How can a binder grip a surface where oily rings lie among acidic side chains and exposed backbone? That is the problem posed by this mostly loop-built site on the peptide methionine sulfoxide reductase MsrB. Covering nonpolar groups generally pays, but polar groups stripped of water need new partners.

Target sequence: MTKNTKTDNDWKNLLDAESYRVTRQSGTERPFTGKYWNFSKEGVYKCICCGESLFESETKFDAGCGWPSFFIPFNESCINEFEDNSLGMRRVEVKCSNCDAHLGHVFNDGPQPTGLRYCINSASLDFEDNQ

The starting design is a helical minibinder of 90 residues: DEDEEEDYKKVKKIAAGVDAIKKKKDMGDDDMKQLQRYFMVLYKIRQRFKKNGLINKEEHRFFLRLMKLIMKLLQKVEEQQEAKKKKKKQ

Modelled complex:
Amino acid sequence: MTKNTKTDNDWKNLLDAESYRVTRQSGTERPFTGKYWNFSKEGVYKCICCGESLFESETKFDAGCGWPSFFIPFNESCINEFEDNSLGMRRVEVKCSNCDAHLGHVFNDGPQPTGLRYCINSASLDFEDNQ
Amino acid sequence: DEDEEEDYKKVKKIAAGVDAIKKKKDMGDDDMKQLQRYFMVLYKIRQRFKKNGLINKEEHRFFLRLMKLIMKLLQKVEEQQEAKKKKKKQ
């Protein structure tokens, strides 16, 4: 292990159980149970593992699906996308590009201007209020 | 700064282009695609300004107003396209 990379055990000790399960074990929080599905404060959503800025409140929208949804990420480099065939479904997984935390999935059924819906686990996010 | 000056030129061009589209009575697919591109460019510029500490309160409000206007126009284009589909079916 290098000093630049946390081990799985380090993440277990740093994160609460749900955030660990979601971000390090590719779990999905139950719909309508997270902190942010019905949350409207202005600010930035950061990776709960590494603090990378991932989404802004201005791009959040109500998809009616029980998870926080965004139509565009914070910038072009903060998210990596991967084909995900788990659970018998073909989806596009999104991960934090800095620490590889599992965040959720992106779909093509979102609103203008992008047509994209980033459906993100609240458990993968930490909100920073605008100051 | 040469990069910052180029960004300001793009913002001015976008604002003018959005205003030109706003004045149209009937908007089509090309207008929708152009508005989507304008939004994406404007969003990227705003993020650069925020990262570099360049955005003040007036600029922040200007970006939000312009982005909101673009989204309203995109909604209008979608409504116009849906209305045309209903006429075509009848």

All structures and binding effects described here are computed, and none is measured. Each trial alters the parent sequence, meaning the best design so far, and substitutions carry forward only where stated.

## Trial 1: K50Y

Q: What does K50Y do in the binder's second helix?

A: Predicted affinity falls. Lys50 forms a salt bridge with the target's Glu56, which neutral tyrosine cannot reproduce. That loss may matter here, but the variant has no reliably modelled pose to confirm it.

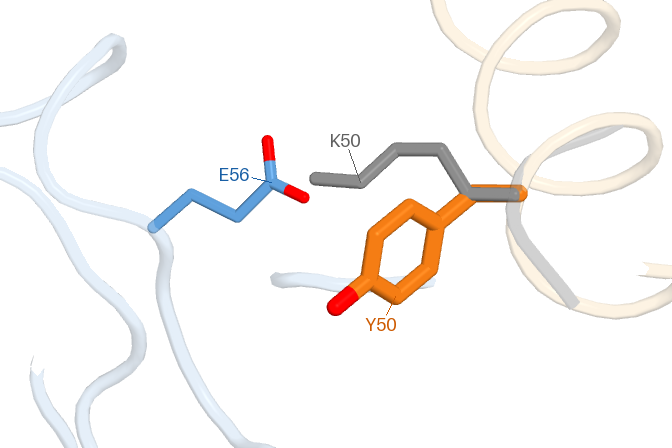
K50Y overlaid on the parent's pose near target Glu56, with the old side chain gray, the new one orange and target residues blue. Only one of the repeated predictions is pictured each time, with dashes for its possible hydrogen bonds; some don't hold up in repeat predictions, and the text doesn't count them.

## Trial 2: R46F

Q: How does R46F fare, one helical turn earlier?

A: It is predicted to be deleterious. Arg46 also pairs with target Glu56, and phenylalanine offers neither charge nor a side-chain hydrogen bond. This is a plausible cause, although the variant's placement is uncertain.

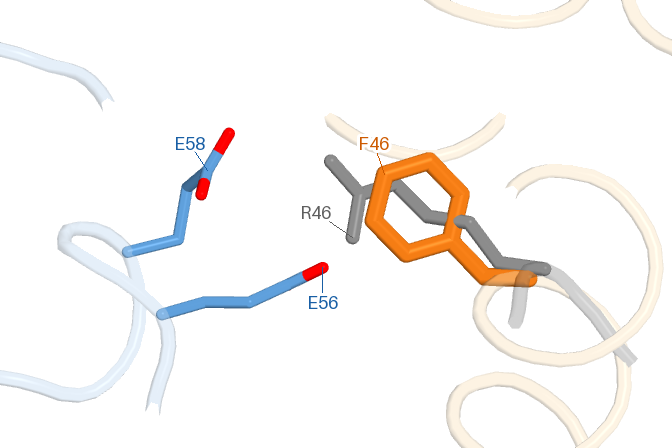
R46F overlaid on the parent's pose, with target Glu56 and Glu58.

## Trial 3: M40I and L74R

Q: What happens when M40I in the second helix accompanies L74R in the third?

A: The pair is expected to reduce affinity. In the parent sequence, Met40 rests on target Ile72, and Leu74 on target Gln112 and Pro113. Branching near the backbone or added charge could disturb this packing, but no dependable pose emerges and neither substitution can be singled out.

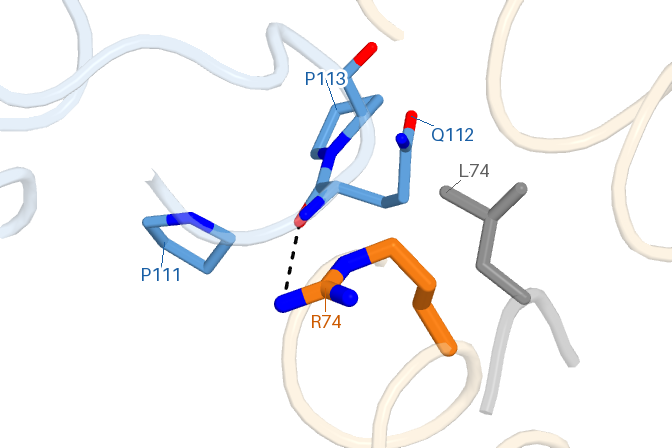
L74R beside target Pro111, Gln112 and Pro113.

## Trial 4: M71Y

Q: What follows from M71Y in the third helix?

A: Predicted affinity rises, and the substitution is kept. Met71 touches target Phe71, whereas Tyr71 reaches target Pro111 too, suggesting that a broad ring suits this nonpolar patch. Elsewhere, binder Tyr43 gains a hydrogen bond to the backbone of target Asn75, and binder Lys68 a salt bridge to target Glu42.

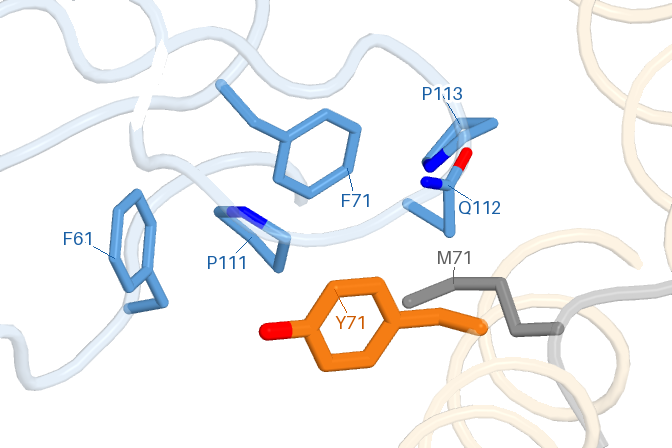
M71Y among target Phe61, Phe71, Pro111 and Pro113.

## Trial 5: Q47N

Q: Does shortening a second-helix amide with Q47N matter?

A: It is predicted to stabilize the complex, so Asn47 joins the parent sequence. Both amides lie against target Asn75, and binder Lys68 loses its bridge to target Glu42. These contacts do not explain the gain.

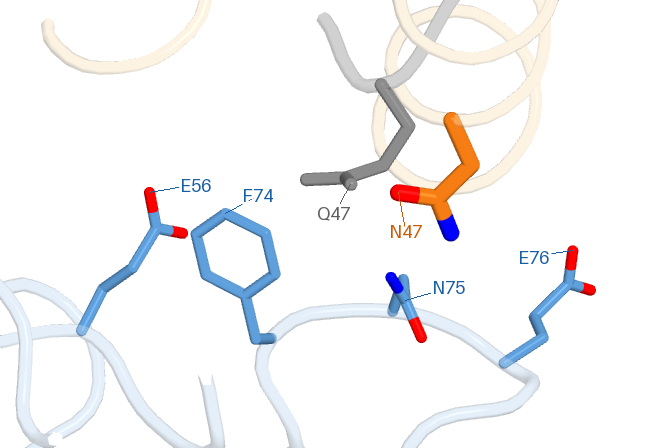
Q47N near target Phe74, Asn75 and Glu76.

## Trial 6: Q36M and L64Y

Q: How do Q36M in the second helix and L64Y in the third fare together?

A: They are predicted to destabilize the complex. Met36 still touches target Gln112 and Pro113 but loses glutamine's hydrogen bond to Gln112. Tyr64 keeps leucine's contact with target Glu58 and adds Glu42. Binder Arg46 gains links to target Glu58 and the Phe74 backbone, so extra contacts are no guarantee of improvement. Either substitution could be responsible.

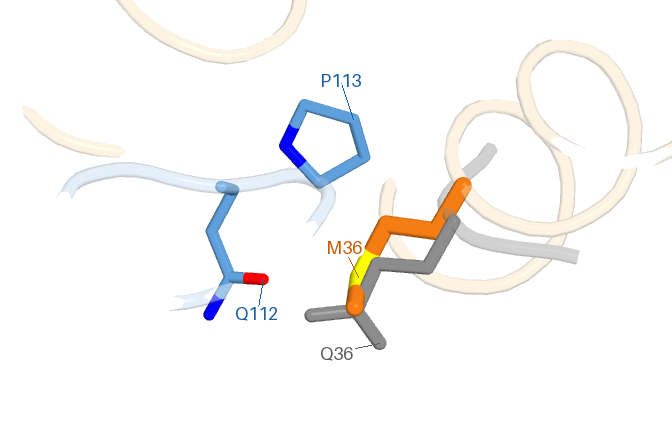
Q36M beside target Gln112 and Pro113.

## Trial 7: L74D

Q: What is the effect of L74D in the third helix?

A: Predicted affinity falls sharply. Leu74 lies against target Gln112 and Pro113, where a short, charged aspartate would probably be costly to bury. The variant cannot be placed with confidence, so its contacts are unknown.

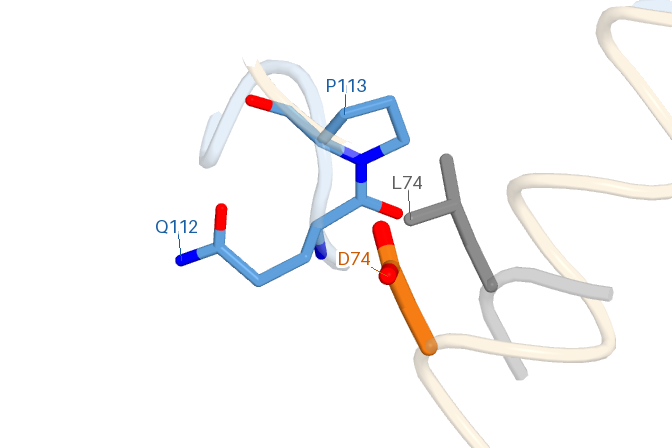
L74D with target Gln112 and Pro113.

## Trial 8: N47E

Q: What about N47E in the second helix?

A: This is predicted to be strongly deleterious. Asn47 contacts target Asn75, next to the acidic Glu76. Glutamate may be repelled where either neutral amide is accepted, though there is no trustworthy pose to check.

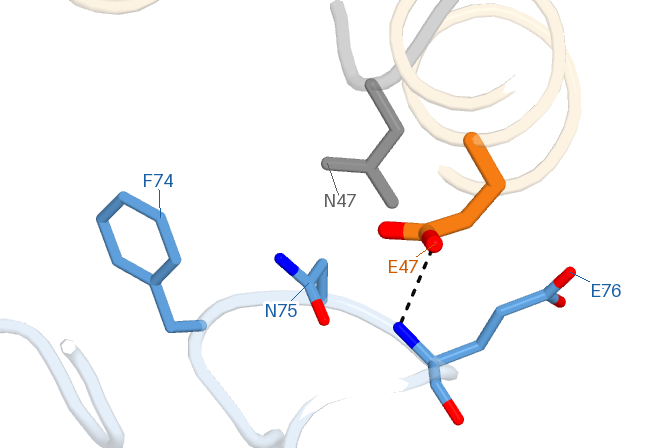
N47E near target Phe74, Asn75 and Glu76.

## Trial 9: Q36I and K50Y

Q: What comes of combining Q36I and K50Y along the second helix?

A: The pair is expected to enhance affinity greatly, and both carry forward. Ile36 keeps glutamine's contact with target Pro113 but gives up Gln112, while Tyr50 replaces lysine against target Phe74. Hydrogen bonds appear from binder Arg46 to the target's Phe74 backbone and from binder Asn47 to target Glu76, while binder Gln75 loses one to the target's Gln112 backbone.

Unlike in trial 1, Lys50 has no salt bridge to lose in this parent sequence, which may make tyrosine easier to accept. Still, neither substitution can claim the credit alone.

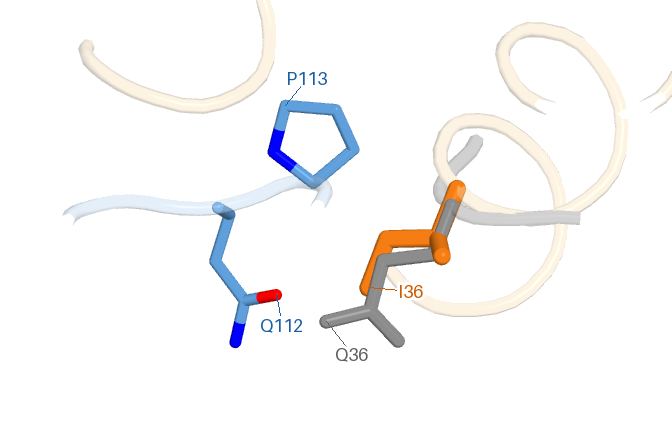
Q36I beside target Gln112 and Pro113.

## Trial 10: Y43R and L64F

Q: How does the design respond to Y43R in the second helix plus L64F in the third?

A: Predicted affinity falls steeply. Tyr43 lies across target Ile72, Phe74, Asn75 and Glu76 and hydrogen-bonds to the backbone of Pro73 and Asn75. Arg43 retains the Ile72 and Pro73 interactions and forms a salt bridge with Glu76. Phe64 keeps target Glu58 but trades Glu56 for Glu42 and Ser57. This trial cannot separate the two effects.

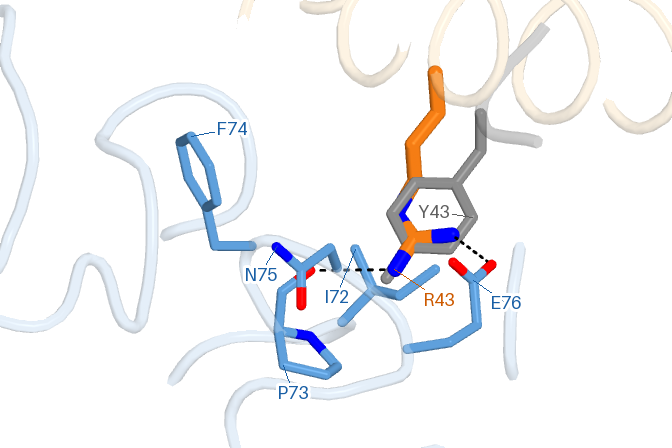
Y43R along target Ile72 through Glu76.

## Trial 11: L64F

Q: What does L64F do by itself?

A: It is predicted to destabilize the complex greatly. Leu64 touches target Glu56 and Glu58, whereas Phe64 touches Glu42 and Glu58. Binder Asn47 also loses its hold on target Glu76, suggesting that the bulkier ring disturbs the fit beyond its own position.

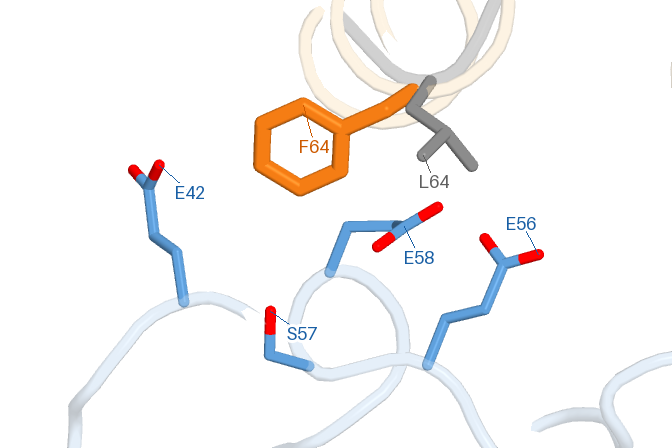
L64F among target Glu42, Glu56, Ser57 and Glu58.

## Trial 12: R65K

Q: Does R65K in the third helix make a difference?

A: It is predicted to be neutral, and the parent sequence stays. The positive charge is preserved, and neither side chain makes lasting contact with the target.

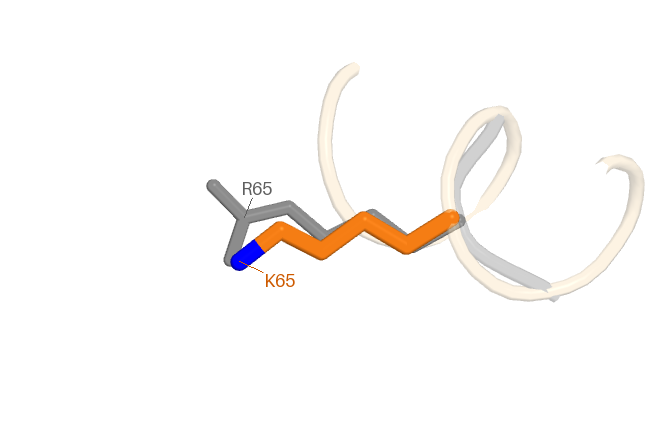
R65K, with no target residue close enough to draw.

## Trial 13: K88S

Q: What happens with K88S, near the binder's C-terminus?

A: Predicted affinity is essentially unchanged, and Lys88 remains. Neither lysine nor serine steadily engages the target, which probably explains why removing the charge matters so little.

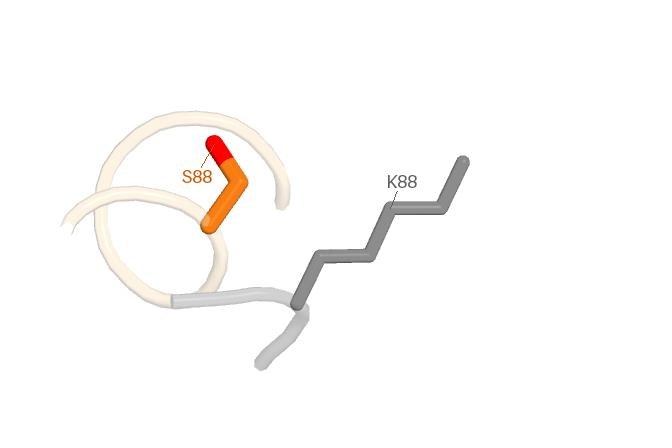
K88S with the old binder overlaid on the new pose and no target residue near enough to show.

## Trial 14: Y43R

Q: How does Y43R fare alone?

A: A large fall in affinity is predicted. Arginine keeps tyrosine's contacts with target Ile72 and the Pro73 backbone but loses those with Phe74, Asn75 and Glu76. Binder Asn47 also lets go of target Glu76. Tyrosine's combination of a flat ring and hydrogen bonding appears well matched to this loop.

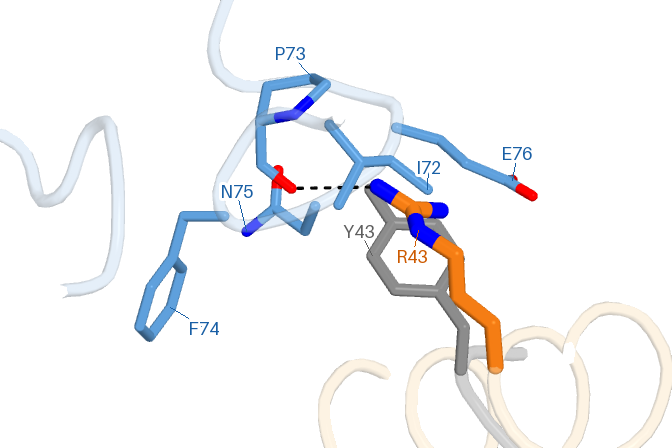
Y43R beside target Ile72, Pro73, Phe74, Asn75 and Glu76.

## Trial 15: R46M

Q: What is the result of R46M in the second helix?

A: It is expected to reduce affinity markedly. Arg46 bridges to target Glu56 and hydrogen-bonds to the target's Phe74 backbone. The variant's binding geometry is unresolved, but methionine, like phenylalanine earlier, lacks the charge and donors that this position seems to need.

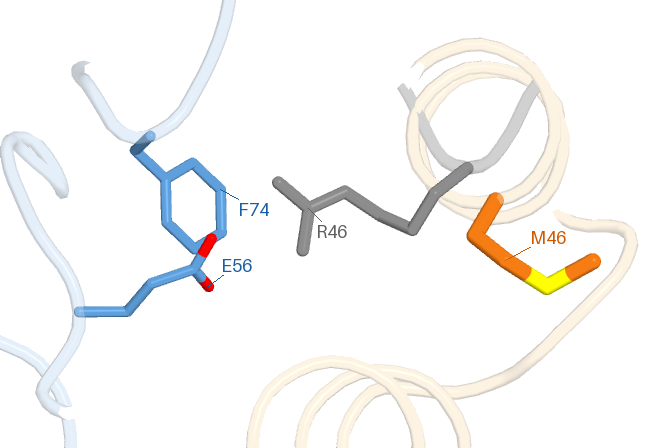
R46M overlaid on the parent's pose, with target Glu56 and Phe74.

## Trial 16: Y71M

Q: What if Y71M restores the original third-helix residue?

A: The reversal is predicted to be highly deleterious. Met71 keeps target Phe71 but touches Pro113 instead of Pro111. Binder Phe39, Tyr43 and Asn47 also lose interactions with target Ile72, Phe74 and Glu76, respectively, so the ring may help seat the neighboring helix.

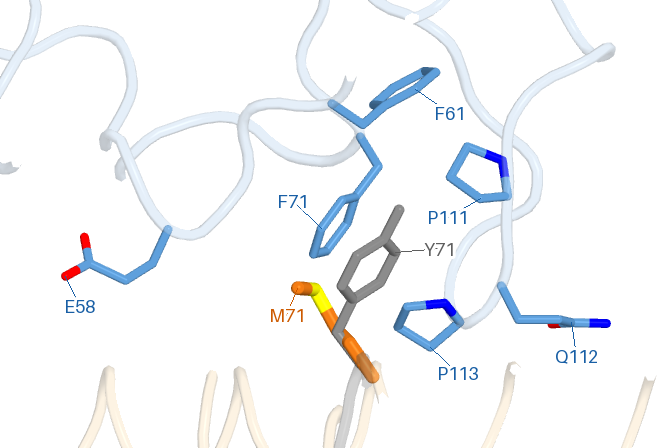
Y71M among target Phe61, Phe71, Pro111 and Pro113.

## Trial 17: L64N

Q: How does the polar substitution L64N behave in the third helix?

A: Predicted affinity falls. Asn64 still touches target Glu58 and replaces leucine's packing against target Glu56 with a hydrogen bond. That bond may not repay the cost of pulling both polar groups from water.

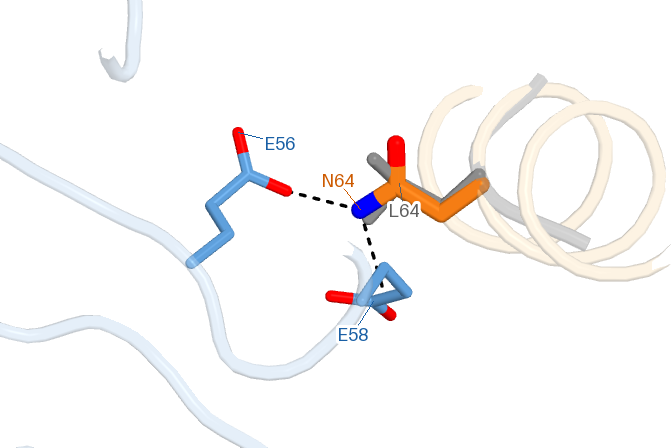
L64N beside target Glu56 and Glu58.

## Trial 18: Y43R and K89G

Q: What happens when Y43R is paired with K89G near the C-terminus?

A: Together they are predicted to destabilize the complex severely. Arg43 again keeps only target Ile72 and the Pro73 backbone, and binder position 89 has no persistent target contact before or after. Given trial 14, Y43R probably accounts for the loss.

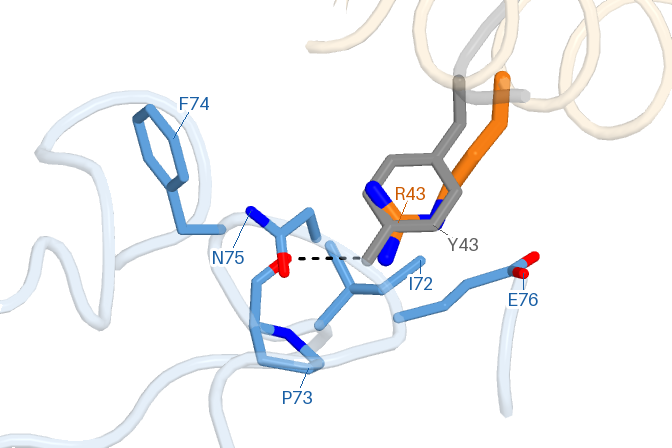
Y43R near the target stretch from Ile72 to Glu76.

## What the target wants

The best design comes from trial 9 and carries Q36I, Q47N, K50Y and M71Y. Its interface is confidently modelled, and its predicted affinity is far above that of the starting design.

Final sequence: DEDEEEDYKKVKKIAAGVDAIKKKKDMGDDDMKQLIRYFMVLYKIRNRFYKNGLINKEEHRFFLRLMKLIYKLLQKVEEQQEAKKKKKKQ

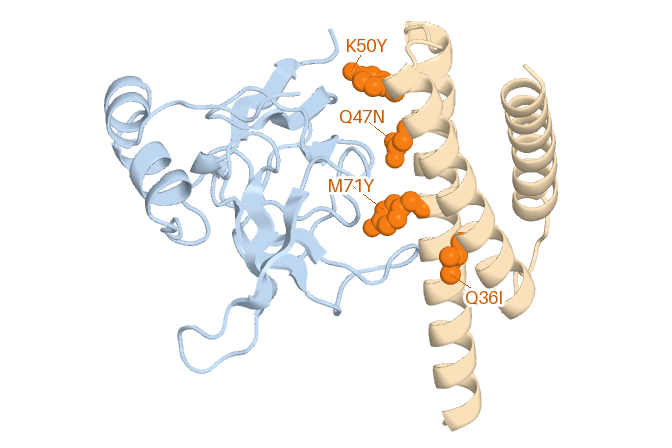
The final complex, with the target pale blue, the binder pale orange and the side chains changed by Q36I, Q47N, K50Y and M71Y as orange spheres.

The predictions favor nonpolar cover over the target's Phe71, Ile72, Pro111 and Pro113, supplied by binder Ile36, Phe39, Met40, Tyr71 and Leu74. At position 71, tyrosine outperforms methionine in both backgrounds tested. Binder Tyr50 covers target Phe74, although it and Ile36 are supported only as a pair.

Along the target's loop from Ile72 to Glu76, the predictions favor side chains that can form hydrogen bonds: aromatic Tyr43, a short neutral amide at 47, and positively charged Arg46, which also pairs with target Glu56. At binder position 64, leucine is preferred to phenylalanine or asparagine despite its acidic surroundings. Positions 65 and 88 tolerate the substitutions tried.

The same predictions argue against acids at binder positions 47 and 74, nonpolar replacements for Arg46, and arginine in place of Tyr43. An added salt bridge or hydrogen bond seems a poor bargain here when it costs well-fitted packing.